# A nanobody on the strands and helices of a GIY-YIG nuclease

The surface this nanobody covers lies where β-strands meet helices in a GIY-YIG nuclease family protein from Alphaproteobacteria. One strand offers backbone hydrogen bonds, an alanine and glutamates, while the nearby helices present largely nonpolar side chains. All structures and binding outcomes described here come from computation rather than measurement.

Target sequence: MVRTFHVYILTSVNRNVMYVGVTNNLENRLAEHRSGKGSAFTRRYQVHTLVHAEEYQYIEDAIAREKEIKGWRRSKKDALIEVTNPSWADLFETMVVIDPSLRSG

Starting nanobody: QVQLAETGGGLVQPGGARTLSCAASESIFKMYAMGWYRQAPGKPRELVAEISIVGILKYGDSLKGRFTISRDNAANTVNLQMNNLAPEDTALYYCNARREYSYSGDQYWGQGTQVTVSS

Predicted starting complex, target first:
């Protein structure tokens, strides 16, 4: 079975709060965050907007990248996001268009 | 039909930088993962970078940190920024569009643009 890993960045709607994570199943992890079953941090601050994601074949590369990003000043994280997502669009909304089952309803 | 137009190749000195661009129709951007592959003489074609239709980024294993893929929404292009180039980066660089989440699996290639790194 081929596994992939994702390093991802979530924000609150107003972008004031940011969460960096790694997962082996991005779609399920996003569903957990949005349903209130994510980390206590993301639940408390309503950090659900997916603004950035990177795919890795090996878990150690994903973990190293997660640690790297977490160590950056906020302005560097913003710059990373804006290179590919200058509008700070919620990438999850595009995922739901492709697979509507990702949204409960 | 589908047309992928690469620009930006050429001769570059070691340590230099270059941006490759691939223009595609809006419909390709909406339904296809866009990316760059390269092929050096005597070597198989390899992934350089790809951006999925949902915006997920993927980079080739040997290229992390030096190459960045990005989208220019005004130009409908996918760009590859290449920094700190070395002779080992000499290759024909191909734009690629690959249909995601589809039974067809359609895939399209540009004609390629040559990047040559020499002193």

Residues are numbered sequentially along each chain, without an antibody numbering scheme. Every mutation is in the nanobody, and each trial is compared with the baseline, the best design up to that point.

The starting design engages mainly through CDR2, its second binding loop, which pairs with the target's strand and forms a salt bridge from Lys58 to target Glu55. Outside that loop, the nanobody's Ser70 meets target Val83, and its Tyr101 meets target Ile98.

## Where CDR2 meets the strand

Trial 1 is Ile56Gln + Leu57Tyr. The original Ile56 rests on target His6 and Ala53. Leu57 lies against target Glu54 and Thr84, and its backbone hydrogen-bonds to that of target Ala53 and Glu55. The result is a large predicted loss, with no reliable binding pose. Added polarity at 56 or bulk at 57 could disturb the strand pairing, but the two cannot be separated here.

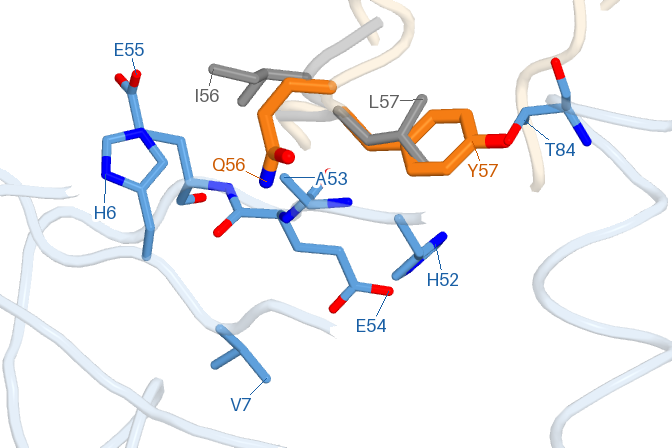
Ile56Gln + Leu57Tyr laid onto the baseline pose near target His6, Ala53, Glu54 and Thr84, with old side chains in gray, new ones in orange and target residues in blue. In every panel, a dashed line is a polar contact in that particular model; the text goes by what most predictions agree on, which may be fewer bonds.

Trial 2, Gly55Gln, adds a side chain where glycine only grazes target Ala53 and Leu91. A predicted loss follows, and the complex has no dependable arrangement. A long polar group may be a poor neighbor for the target's leucine.

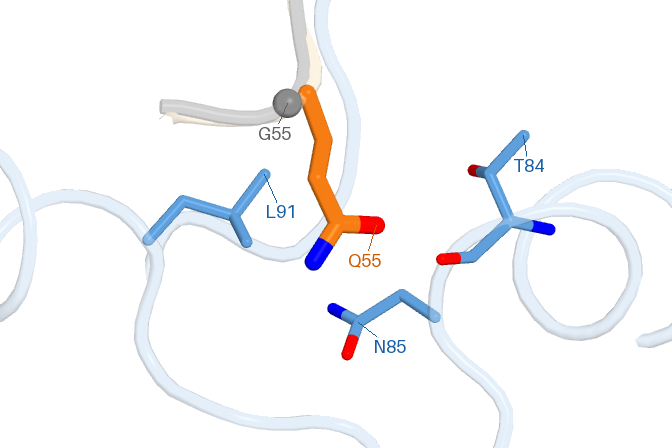
Gly55Gln with target Thr84, Asn85 and Leu91.

In trial 3, Ile56Lys + Leu57Asn replaces the isoleucine on target His6 and Ala53 and the leucine on target Glu54 and Thr84. The predicted loss is large, and the nanobody's placement becomes uncertain. Backbone hydrogen bonds remain chemically possible, but they may depend on nonpolar side chains to shield them from water.

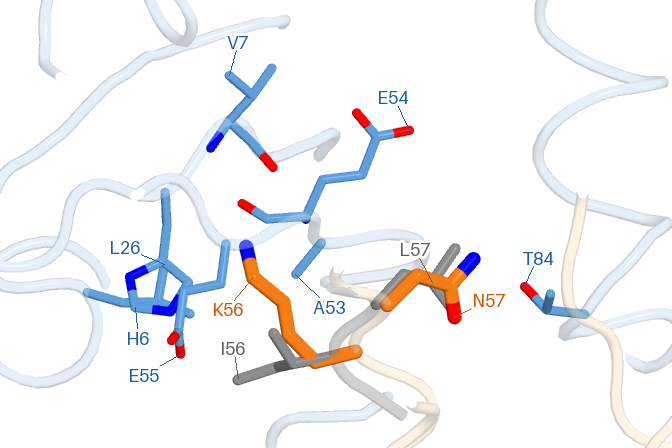
Ile56Lys + Leu57Asn laid onto the baseline pose near target His6, Ala53, Glu54 and Thr84.

Trial 4 makes Ile56Lys alone, at the same contact with target His6 and Ala53. It too brings a large predicted loss and no credible pose, so the lysine is sufficient to do the damage. Despite the target's nearby glutamates, this spot seems to call for close nonpolar packing more than positive charge.

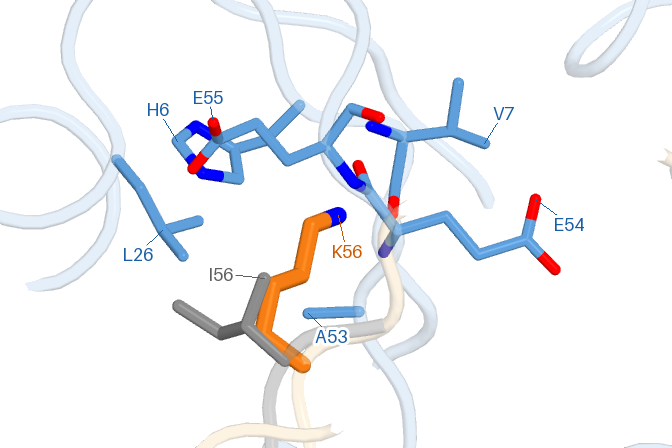
Ile56Lys laid onto the baseline pose near target His6, Leu26, Ala53 and Glu55.

Gly55Glu, in trial 5, puts an acid in place of the glycine's faint contact with target Ala53 and Leu91. This gives a large predicted loss, again without a settled pose. Glutamate is about the size of glutamine, so its poorer showing may reflect the extra cost of taking a charge out of water.

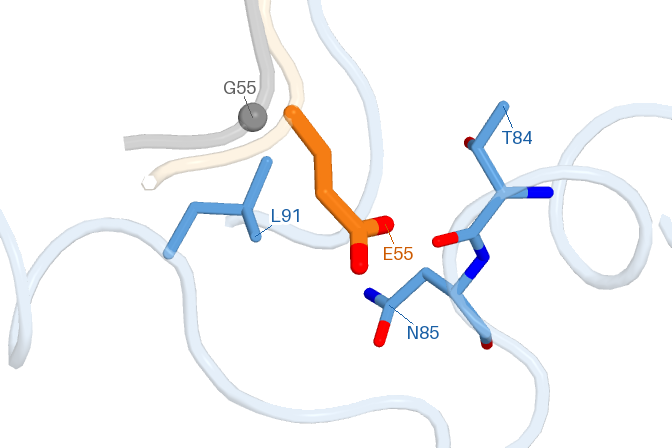
Gly55Glu laid onto the baseline pose near target Thr84, Asn85 and Leu91.

## Between helix and strand

Trial 6 introduces Ile53Arg where the isoleucine leans on target Ile98, a helix residue. The outcome is a predicted loss, and no new contacts can be trusted. Arginine's charged tip is probably ill suited to this hydrocarbon partner.

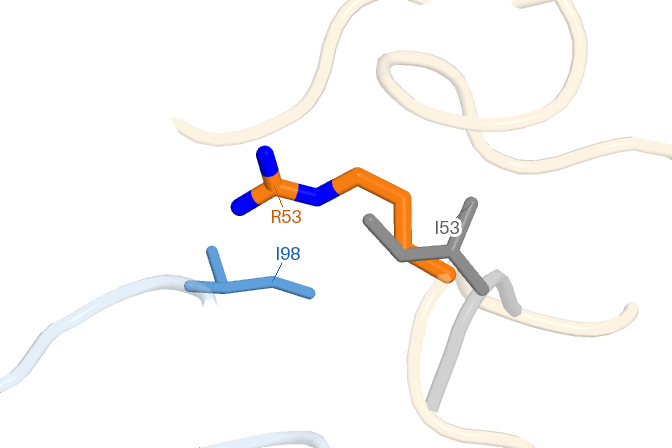
Ile53Arg with target Ile98.

Val54 sits against target Thr94 and Met95, and trial 7 enlarges it with Val54Phe. A large predicted loss results, leaving the pose unresolved. Since both side chains are hydrophobic, the likely problem is too little room for the ring.

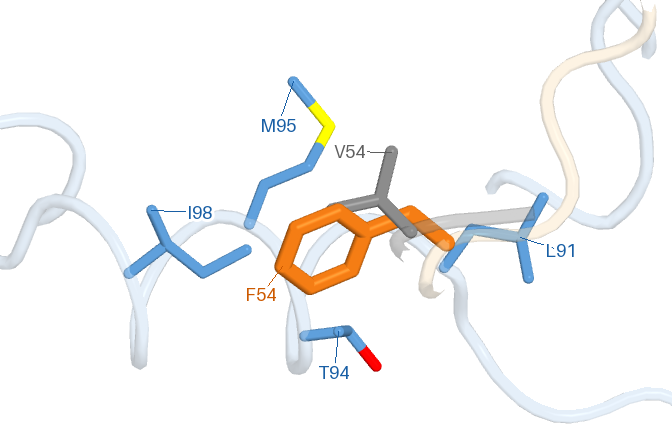
Val54Phe laid onto the baseline pose near target Leu91, Thr94, Met95 and Ile98.

Trial 8, Ile56His, returns to the isoleucine covering target His6 and Ala53. Here the predicted loss is large, with no well-defined complex. A flat, polar ring presumably cannot fill the space as a branched hydrocarbon does.

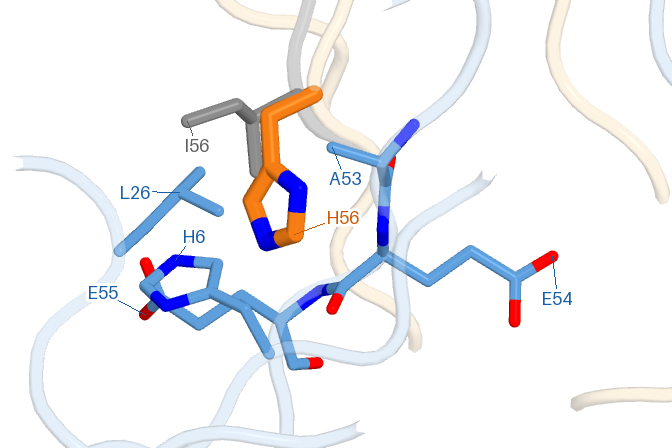
Ile56His laid onto the baseline pose near target His6, Leu26 and Ala53.

In trial 9, Ile53Ser shortens the side chain that touches target Ile98. It registers a predicted loss, and the pose is in doubt. Serine and arginine differ greatly, but neither offers a broad nonpolar face, which may be what this contact needs.

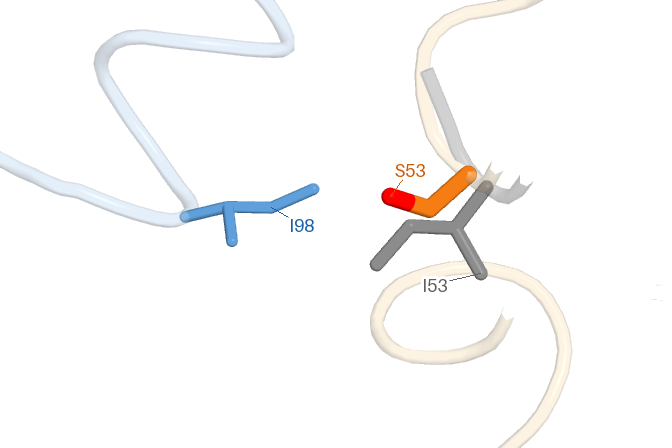
Ile53Ser with target Ile98.

## Along the paired strands

Trial 10, Tyr59Phe, removes the hydroxyl from a CDR2 tyrosine that has no consistent contact with the target. The change yields a predicted gain and becomes the baseline. Phe59 lies against target Glu54, while the nanobody's Ser70 gives up its contact with target Val83. Without a hydroxyl to keep hydrated, the ring may settle more easily along the glutamate's hydrocarbon stem.

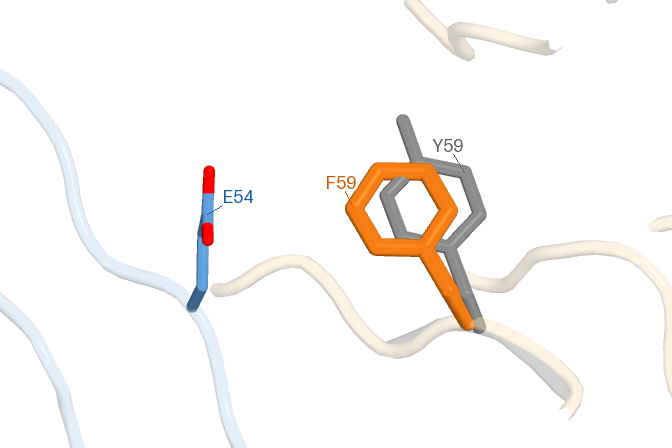
Tyr59Phe with target Glu54.

In this baseline, Ile56 touches target Glu54 and Glu55 as well as His6 and Ala53. Trial 11 trims it by one carbon with Ile56Val. Even this produces a predicted loss and an unreliable pose. Valine keeps the branching and the nonpolar character, so the missing carbon probably helps fill the site.

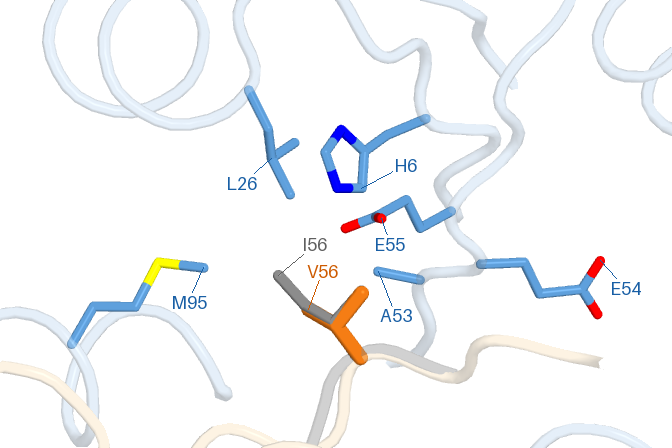
Ile56Val with target His6, Ala53, Glu54 and Glu55.

Trial 12 tries Ile56Met against the same target residues. It ends in a large predicted loss, with no convincing placement. Methionine is hydrophobic but longer, unbranched and flexible. Together with valine, it suggests that this position selects for shape as well as nonpolar character.

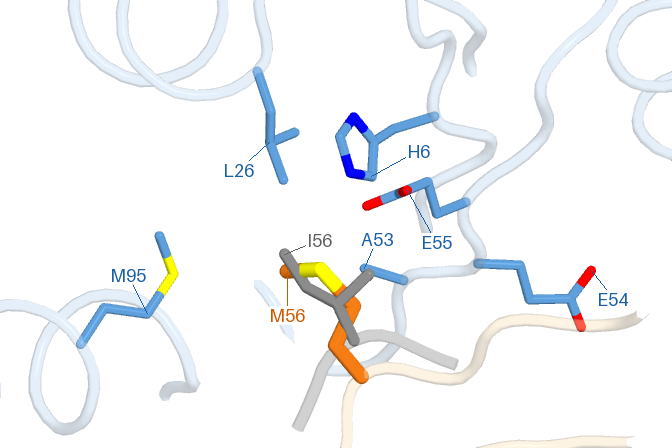
Ile56Met with target His6, Leu26, Ala53 and Met95.

Trial 13 combines Ile53Trp + Leu57His, changing the isoleucine on target Ile98 and the strand-pairing leucine on target Glu54 and Thr84. The pair incurs a large predicted loss, and no firm pose emerges. Either ring could be responsible, so tryptophan at 53 cannot be judged on its own.

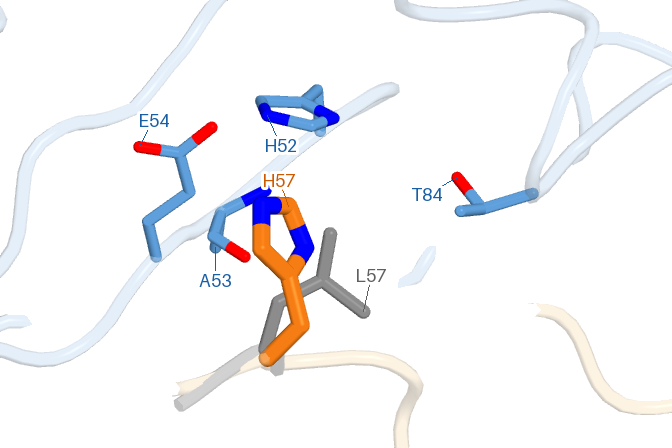
Leu57His laid onto the baseline pose near target His52, Ala53, Glu54 and Thr84.

Leu57Phe, in trial 14, changes only the leucine that pairs with the strand and touches target Glu54 and Thr84. The predicted loss is large, and the binding mode is unclear. A rigid ring may crowd this space and hold the backbones apart, which would also fit the earlier pairs containing tyrosine or histidine here.

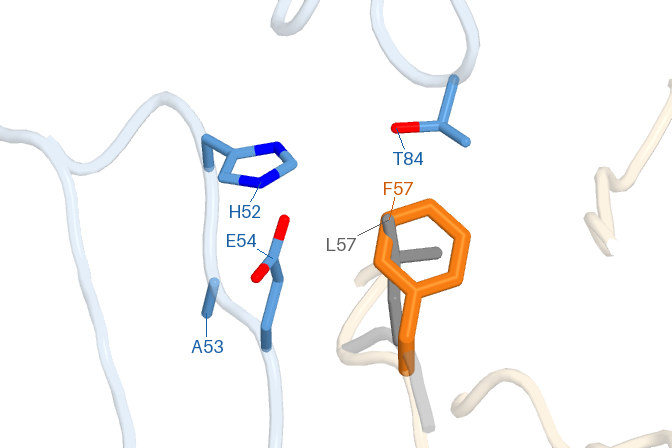
Leu57Phe with target His52, Ala53, Glu54 and Thr84.

## The CDR2 turn and its flanks

Trial 15 is Gly55Pro + Leu57Ile. The glycine brushes target Ala53 and Leu91, while the leucine bonds to the strand and rests on target Glu54 and Thr84. Together they give a predicted gain, and both enter the baseline.

Pro55 now sits against target Leu91. Ile57 keeps the backbone hydrogen bonds and the Thr84 contact, though it no longer leans on Glu54. Elsewhere in the nanobody, Ile51 picks up target Thr84, while Val54 leaves target Thr94, Ile56 leaves target His6 and Ser70 loses a contact with target Thr84. Unlike glutamine or glutamate, proline is compact and nonpolar, and it may stiffen the turn. Isoleucine, branched next to the backbone, generally favors strands. Either or both could explain the result.

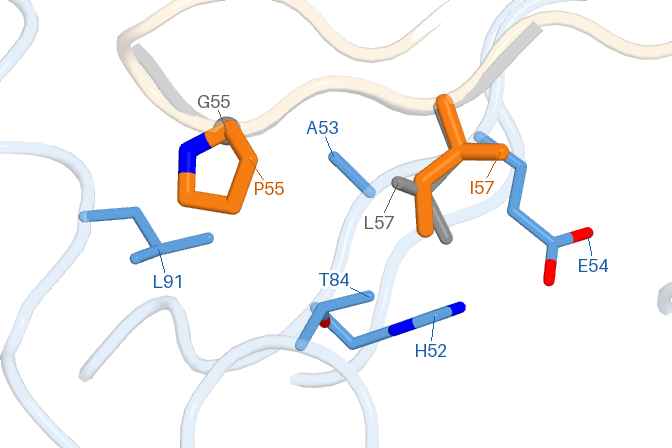
Gly55Pro + Leu57Ile with target Ala53, Glu54, Thr84 and Leu91.

Trial 16, Ile51Thr, alters the isoleucine that now touches target Thr84. It leads to a large predicted loss with no trustworthy pose. The smaller, more polar threonine may weaken that contact or the loop's internal support.

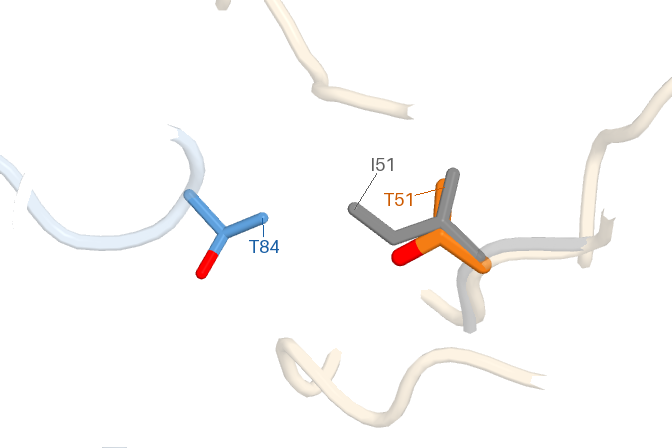
Ile51Thr laid onto the baseline pose near target Thr84.

In trial 17, Pro55Val + Lys58Arg replaces the proline on target Leu91 and the lysine lying against target Glu55. The combination shows a large predicted loss, and its placement is unresolved. Valine lacks proline's backbone constraint, and arginine keeps the charge in a bulkier form, but neither can be singled out.

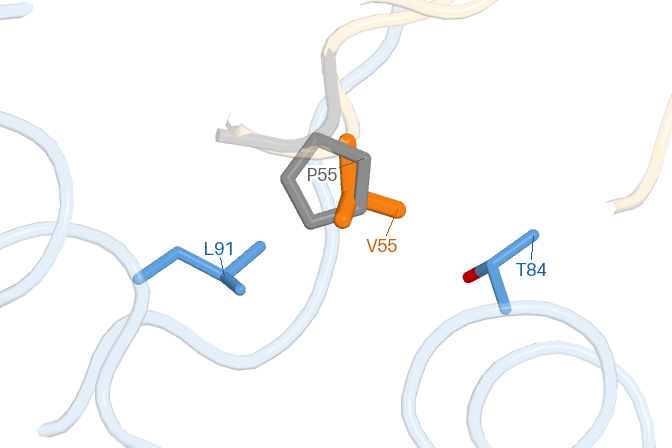
Pro55Val with target Thr84 and Leu91.

Trial 18 makes Ile53Tyr at the isoleucine resting on target Ile98. A predicted gain results, and the tyrosine is kept. Tyr53 spans target Thr94 and Ile98, and the nanobody's CDR1 joins in, with Lys30 on target Val97 and Met31 on target Ile98. The ring plausibly supplies the broad nonpolar face that serine and arginine lack, although those were tried on an earlier baseline.

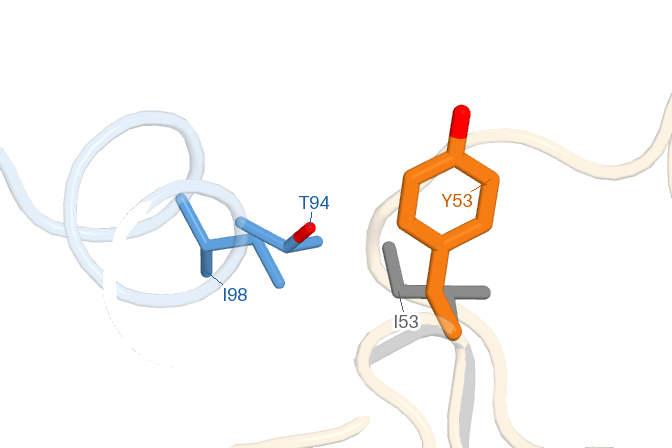
Ile53Tyr with target Thr94 and Ile98.

## The interface as a whole

The best design carries Ile53Tyr + Gly55Pro + Leu57Ile + Tyr59Phe. It represents a large predicted gain over the start, with moderate confidence in the modelled interface.

Final nanobody: QVQLAETGGGLVQPGGARTLSCAASESIFKMYAMGWYRQAPGKPRELVAEISYVPIIKFGDSLKGRFTISRDNAANTVNLQMNNLAPEDTALYYCNARREYSYSGDQYWGQGTQVTVSS

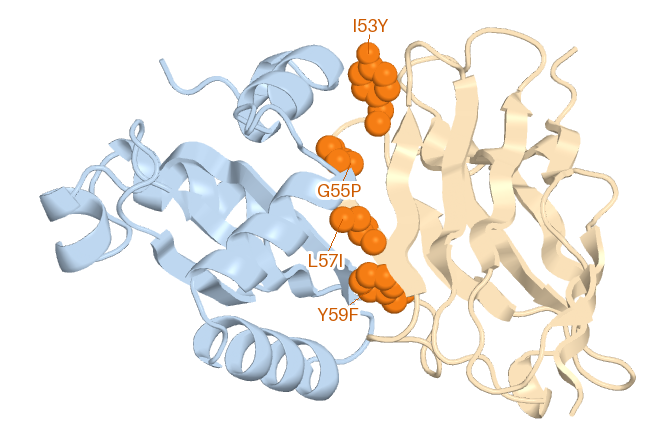
The whole final complex, with the target in pale blue, the nanobody in pale orange and the side chains that differ from the start as orange spheres.

The predictions favor a CDR2 that pairs with the backbone of target Ala53 and Glu55 and surrounds that pairing with closely fitted nonpolar side chains. On the nanobody, this means isoleucine at 56 over target Ala53, isoleucines at 51 and 57 against target Thr84, and phenylalanine at 59 along target Glu54. Toward the helix, they favor tyrosine at 53 across target Thr94 and Ile98, a small valine at 54 against target Leu91 and Met95, and proline at 55 on target Leu91. The proline and Ile57 are supported only as a pair.

The predictions disfavor long polar or acidic side chains at 55, phenylalanine at 54 or 57, serine or arginine at 53, threonine at 51, and every replacement tried for Ile56. The nanobody's Asp61 also ends up near the target's Asp61, a possible repulsion that remains untested. Aromatic rings appear to suit positions 53 and 59, while the stretch between them favors compact aliphatic side chains from 54 to 57.